Client: The target is a DUF6545 domain-containing protein from Streptomyces: MLGAIGFVLPLAGPRMAETTRIIGQLRQLAPLWRALQHVPTPGAVRTSLPWWRTPPAVLLTGRKTALYDAILALVPYCDPAVRETAYRAALRNANDVPSAAITAEAAMILIARERQRTTPDQQYETTQTALWRSKDLVRLSQALTSPIVRDLHDHCMPQKKAAHHD

The starting nanobody, numbered sequentially, is: QVKLQESGGGLVQPGGSLRLSCASSVPVSSIYDMGWYRQAPGKQRELVAGINSKGSTAYADSVKGRFTISRDDAKNTVFLQMNSLTTEDTAVYYCNAFYYKGKRLYSYWGQGTQVTVSS

Modelled complex:
Amino acid sequence: MLGAIGFVLPLAGPRMAETTRIIGQLRQLAPLWRALQHVPTPGAVRTSLPWWRTPPAVLLTGRKTALYDAILALVPYCDPAVRETAYRAALRNANDVPSAAITAEAAMILIARERQRTTPDQQYETTQTALWRSKDLVRLSQALTSPIVRDLHDHCMPQKKAAHHD
Amino acid sequence: QVKLQESGGGLVQPGGSLRLSCASSVPVSSIYDMGWYRQAPGKQRELVAGINSKGSTAYADSVKGRFTISRDDAKNTVFLQMNSLTTEDTAVYYCNAFYYKGKRLYSYWGQGTQVTVSS
């Protein structure tokens, strides 16, 4: 009888670990999801289930797909000057180039989102292939919370709207 | 417009030193980020060093410990002191500035100055 319990425990253990890993990735993607979930992606198909009724593995795959599509839709708004200055800022505070590259990409994507929303007719020539090279959505999401990215976002996108009287 | 003028390039022997200067038409303290790039023949332009409006510096790994970027706000000039030069440092060196106009960040480039390290 204990053999049946031992058999069930090994099967339950891997499933619990896998579910915990998936939920962990969903939490790590939350900053990026909050930033990009409303980016218009023409032709995108929403899932038939709300997130709270969606199995974790399906939800994770769906969010990763939606995030990649959103980043592709933002490419015309990606400013190379933002990427380069974020890269330099990361070198001042970063330990190695791979971390600086991810931080630079995260800053460029966040600013591209704000520009797409506020000035959708203002687009850039950019190298789309350089952006998708990182493809590590979790690292991009984590980089969004860095002070470097927040400082550039605050500087590029002043909060206060100028008051005008005609 | 931000206008940048490089000077100080030339021919130097390996192990030698050069000091590059980049004069700016606007106060360097008002520029968001200034720096030096270099481009060797057949290679892509690469960052060498940068200095921001607060004076914080960044260096490429290949030049750390040999090159020093600094600025002189009174002269509106950024300097690159290059020591212990090798033939691999041979390139055209470009001054660069990132400057905000309103919400937009604009990049400006100098014409470049040739540095040749040769025995």

Consultant: All structures and effects on binding here are model predictions, with no experiment behind them.

Client: The first candidate is A58->L, in the binder's CDR2. The alanine rests against target L91 and R92. What happens?

Consultant: It is predicted to bind more tightly and becomes the reference. The leucine lies against target R88 and R92, probably covering the hydrocarbon stems of these arginines better than a methyl group can.

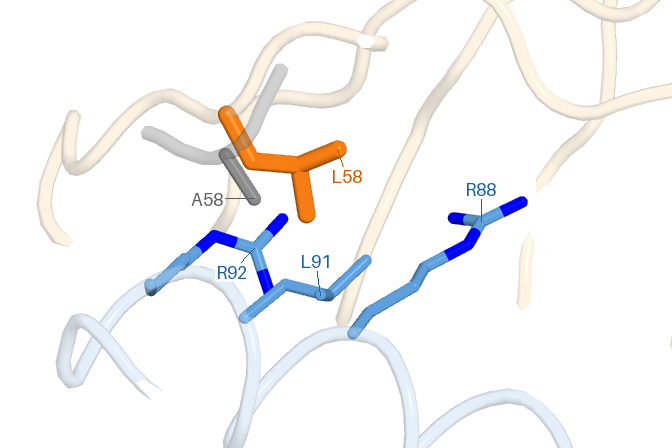
A58->L beside target R88, L91 and R92, with the old side chain gray, the new one orange and the target blue. Here and below, any dashes link polar atoms that lie close in one sampled model; the text counts only contacts that most of the models share.

Client: What about L58->W, replacing that leucine against target R88 and R92?

Consultant: The calculation strongly disfavors it. Tryptophan touches target L91 and R92 but loses R88, suggesting that a broad, rigid ring fits this spot poorly.

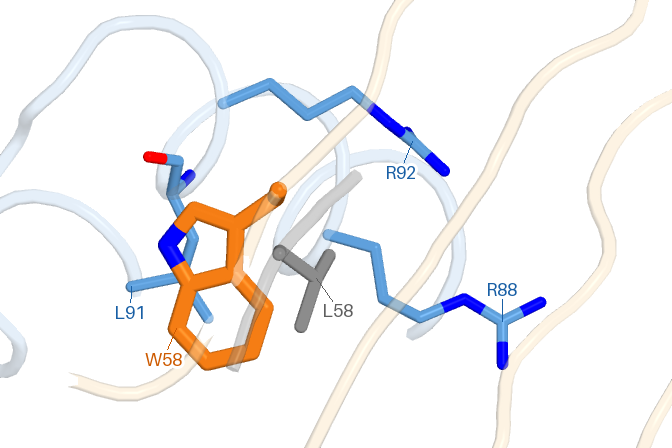
L58->W with target R88, L91 and R92.

Client: Next is G50->S + Y100->F + R104->I. G50 grazes target R92, and CDR3's Y100 touches H155. R104 hydrogen-bonds to target Q122 and Y124 while lying against the like-charged R115.

Consultant: Predicted binding is about the same, so the reference stays. S50 meets target R88 and hydrogen-bonds to R92, and F100 adds C156. I104 keeps the R115 contact without the repulsion but gives up the hydrogen bonds. Gains and losses may cancel.

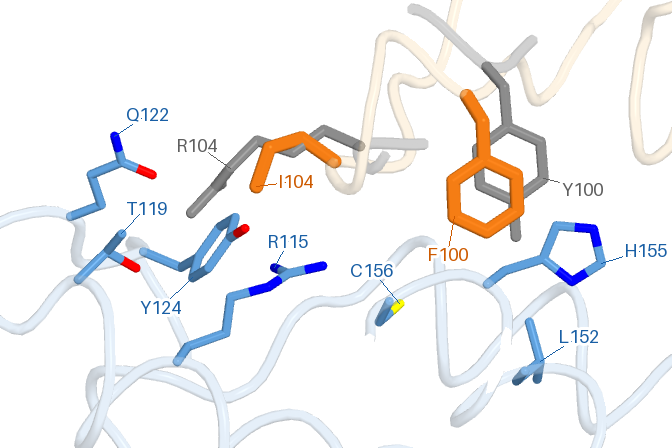
R104->I and Y100->F with target R115, Q122, Y124, H155 and C156.

Client: And I51->M + S56->T + L58->I? In CDR2, I51 only brushes target R92, S56 makes a backbone hydrogen bond with it, and L58 covers R88 and R92.

Consultant: This candidate is predicted to bind more weakly. M51 remains marginal, T56 keeps the bond and leans on target R92, and I58 adds L91. The contacts don't explain the decline, and no single change can be blamed.

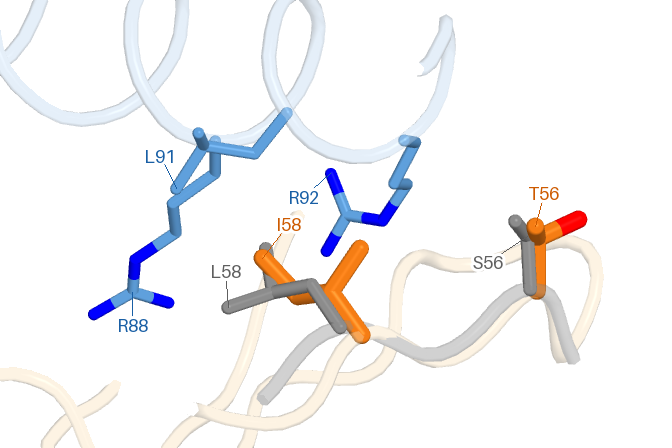
L58->I and S56->T with target R88, L91 and R92.

Client: What does Y100->F do alone, where the tyrosine touches target H155?

Consultant: The calculation sees little difference, and the tyrosine stays. Phenylalanine contacts target H155 and C156, so the hydroxyl seems dispensable in this design.

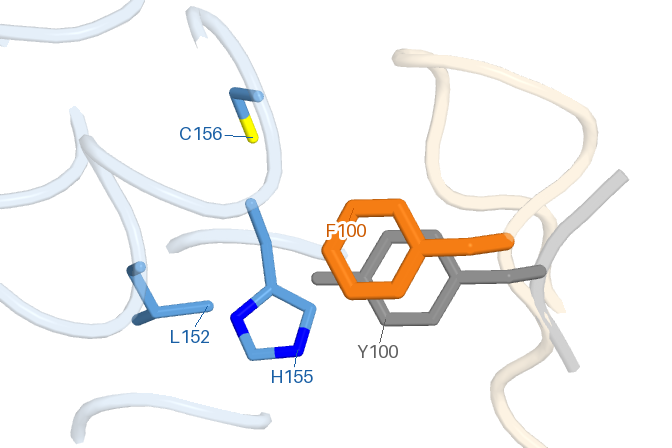
Y100->F with target L152, H155 and C156.

Client: How about D33->Y in CDR1? The aspartate forms salt bridges with target R88 and R92.

Consultant: It is heavily disfavored, and the model cannot place the binder reliably. There are no new contacts to trust, but losing the negative charge between the arginines is a likely cause.

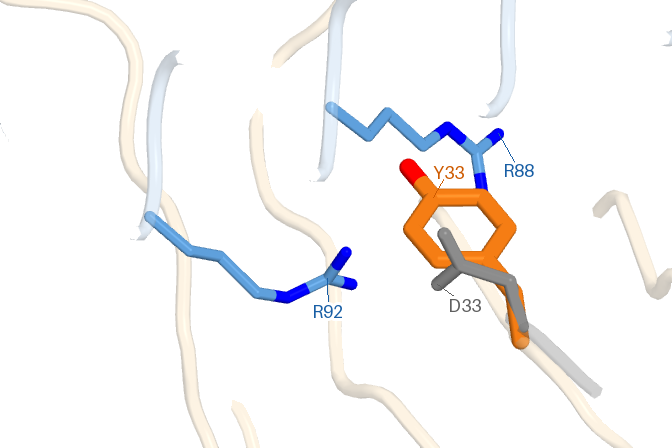
D33->Y overlaid on the reference pose, with target R88 and R92.

Client: Consider S56->T + L58->F + L105->R. S56 has its backbone bond to target R92, L58 lies against R88 and R92, and CDR3's L105 touches A81 and T85.

Consultant: Predicted binding is far weaker, with no dependable binding geometry. A ring at 58 may fit badly, as tryptophan seems to, or arginine may be unwelcome on leucine's small, uncharged patch. The effects can't be separated.

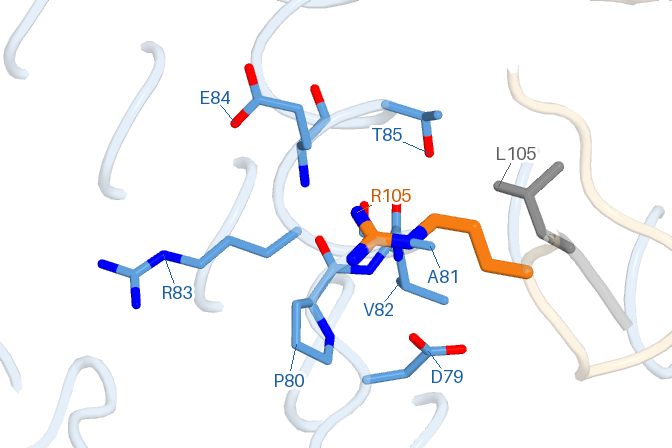
L105->R overlaid on the reference pose, with target A81, V82 and T85.

Client: What if D33->Q replaces the aspartate that pairs with target R88 and R92?

Consultant: That too is strongly disfavored, and the pose is uncertain. Glutamine is polar and slimmer than tyrosine, yet also neutral. Together the two changes suggest that this position needs its charge, and perhaps its short length.

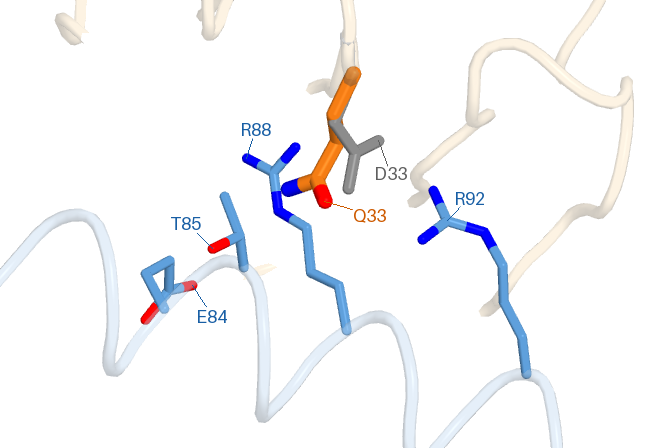
D33->Q overlaid on the reference pose, with target E84, T85, R88 and R92.

Client: Then there is V28->I + N52->D + K103->W. V28 has no lasting target contact, N52 touches target R92, and CDR3's K103 touches C156 and P158.

Consultant: The calculation favors this candidate, and all three changes enter the reference. W103 nestles among target I111, E114, R115, T118, H153, C156 and M157. D52 stays against R92, where its charge may help, while I28 remains out of contact. Binder Y100 also gains target V82, though framework Y37 loses E84. Burying the tryptophan is a plausible source of the gain, but it isn't tested alone.

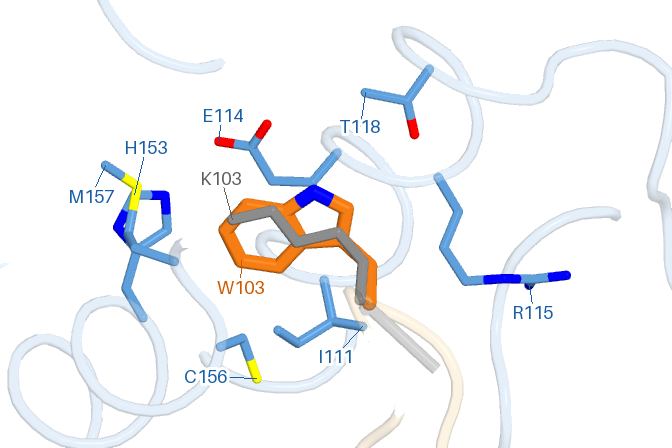
K103->W, with the previous binder overlaid on the new pose, among target I111, E114, R115, T118, H153, C156 and M157.

Client: What about Y32->F in CDR1? The tyrosine sits against target T85, L152 and H155.

Consultant: It is predicted to bind much more weakly. Phenylalanine keeps those neighbors, although binder D33 loses target T85. The hydroxyl appears to matter, but the contacts don't show why.

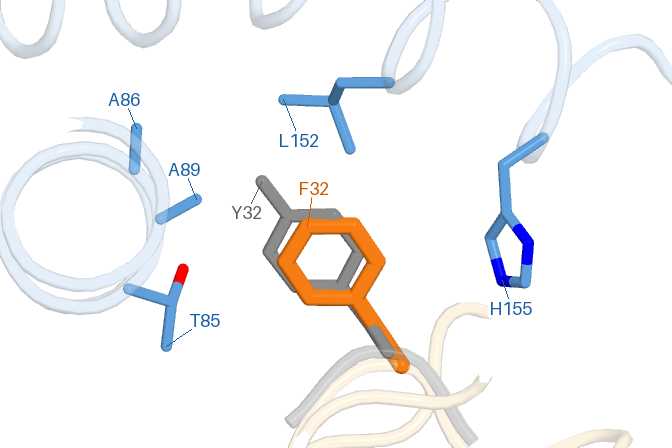
Y32->F with target T85, L152 and H155.

Client: And G50->W, at the glycine that just brushes target R92?

Consultant: It is strongly disfavored, and no reliable complex emerges. There is probably too little room for so large a ring beside the target's arginines.

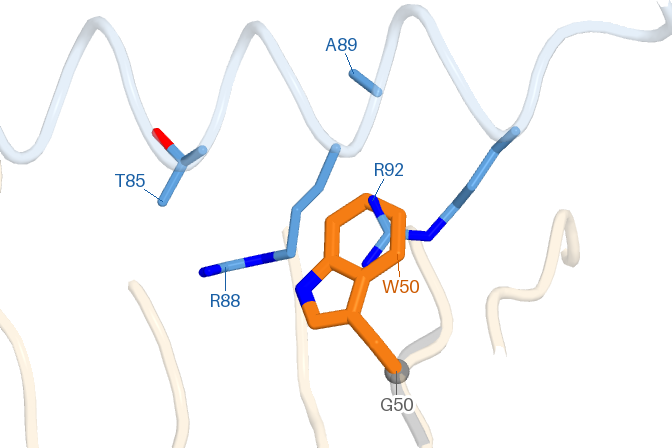
G50->W overlaid on the reference pose, with target R88 and R92.

Client: Next is Y99->L + Y100->F + W103->K. Y99 makes no stable contact, Y100 touches target V82, L152, H155 and C156, and W103 fills the site between I111 and M157.

Consultant: The prediction is weaker binding. L99 stays out of contact, F100 keeps only target H155 and C156, and K103 reaches just C156, M157 and P158. This fits a useful role for the tryptophan, though the other changes may contribute.

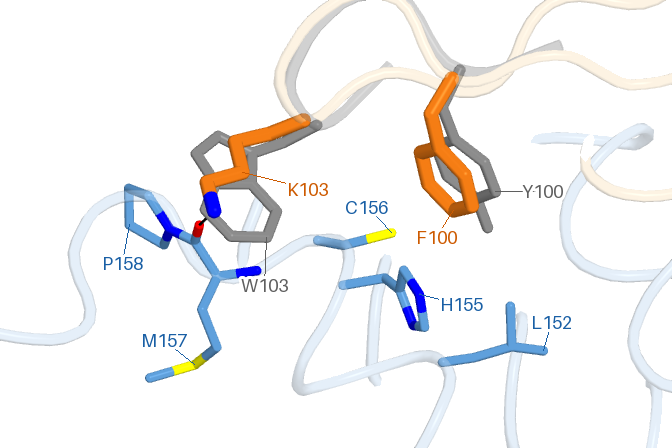
W103->K and Y100->F, with the reference binder overlaid on the new pose, near target H155, C156, M157 and P158.

Client: How does I51->L fare? The isoleucine hardly reaches target R92.

Consultant: The calculation disfavors it by a wide margin. Leucine is equally peripheral, so target contacts offer no explanation. Isoleucine may support the shape of CDR2 from within.

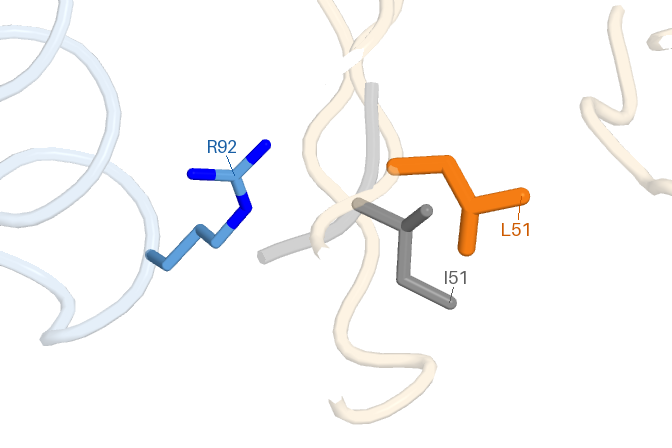
I51->L near target R92.

Client: What about Y100->F + G102->N + R104->L? Y100 touches target V82, L152, H155 and C156, G102 skims C156, and R104 sits near R115.

Consultant: This candidate is predicted to bind far more weakly. F100 keeps its neighbors, N102 grazes target C156 and P158, and L104 rests on R115. Elsewhere, binder D33 and F98 lose target T85, and S56 loses its bond to R92. Replacing glycine might distort CDR3, but that is a guess with three changes at once.

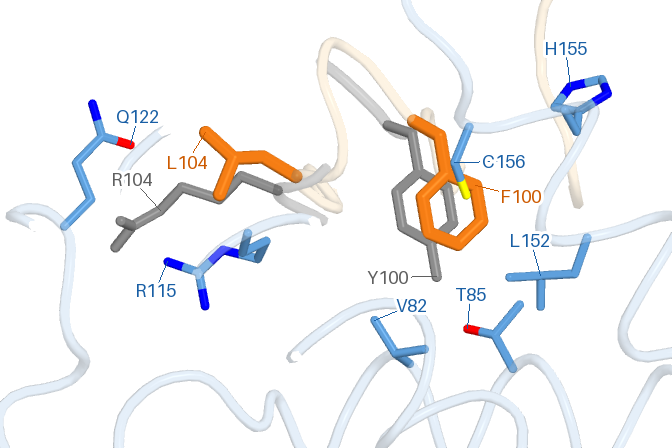
Y100->F and R104->L with target V82, R115, L152, H155 and C156.

Client: And Y32->L, for the tyrosine against target T85, L152 and H155?

Consultant: It is sharply disfavored, leaving the binder's placement unresolved. Since phenylalanine also fares poorly, a hydrophobic side chain alone seems insufficient here.

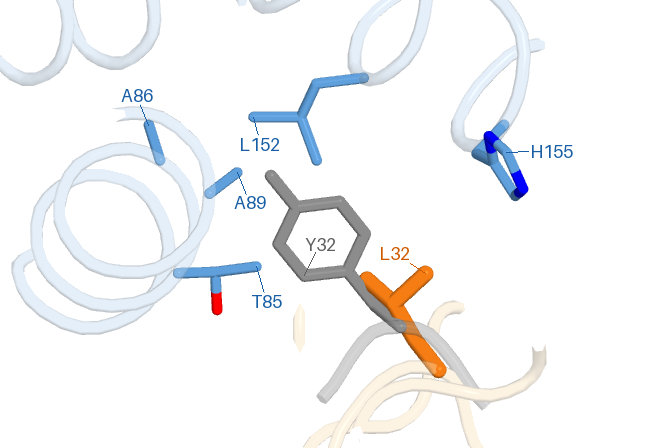
Y32->L with target T85, L152 and H155.

Client: What does G50->F do at the glycine on the fringe of target R92?

Consultant: Predicted binding is much weaker. The ring contacts target R88, while binder D33 loses T85. As with tryptophan, crowding seems likely, whereas the small serine is tolerated in an earlier combination.

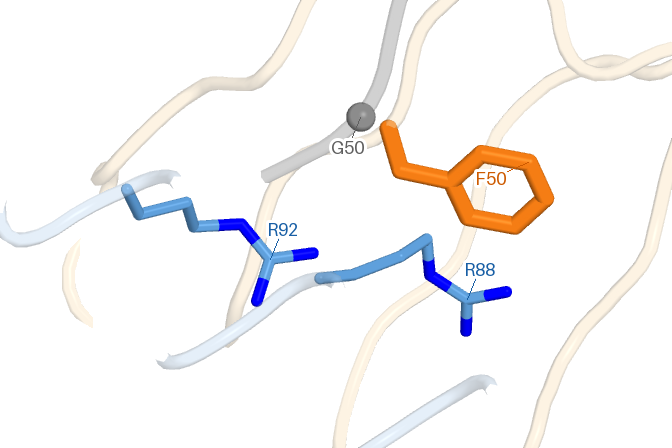
G50->F with target R88 and R92.

Client: Which design is best overall?

Consultant: The reference carrying V28->I + N52->D + A58->L + K103->W. It has a confidently modelled interface and is predicted to bind far more tightly than the start.

Its sequence is: QVKLQESGGGLVQPGGSLRLSCASSVPISSIYDMGWYRQAPGKQRELVAGIDSKGSTLYADSVKGRFTISRDDAKNTVFLQMNSLTTEDTAVYYCNAFYYKGWRLYSYWGQGTQVTVSS

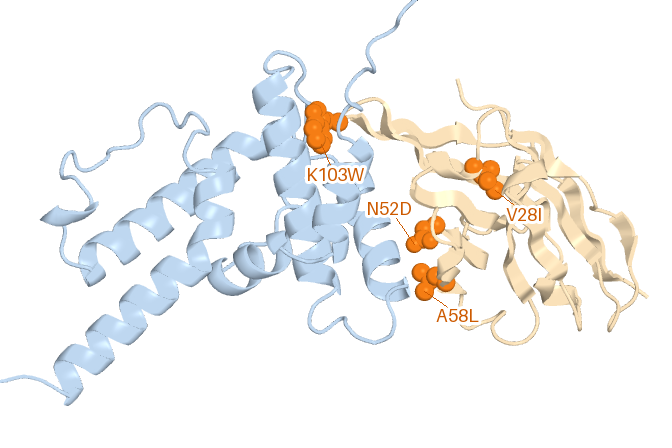
The final complex, with the target pale blue, the binder pale orange and side chains that differ from the start as orange spheres.

Client: So what does this target want from a binder?

Consultant: Around target R88 and R92, the predictions favor aspartate at binder position 33 for salt bridges and leucine at 58 for nonpolar cover, with D52, S56 and Y37 alongside. Against target T85, L152 and H155 they favor tyrosine at 32, hydroxyl included, with an aromatic ring nearby at 100. Tryptophan at 103 appears to suit the site lined by target I111, R115, H153 and M157, although its evidence comes from combined changes. Binder K54 adds a salt bridge to target D151, and F98 and L105 cover T85, A81 and V82.

The predictions argue against neutral replacements at 33, bulky rings at 50 or 58, and even the conservative-looking Y32->F and I51->L.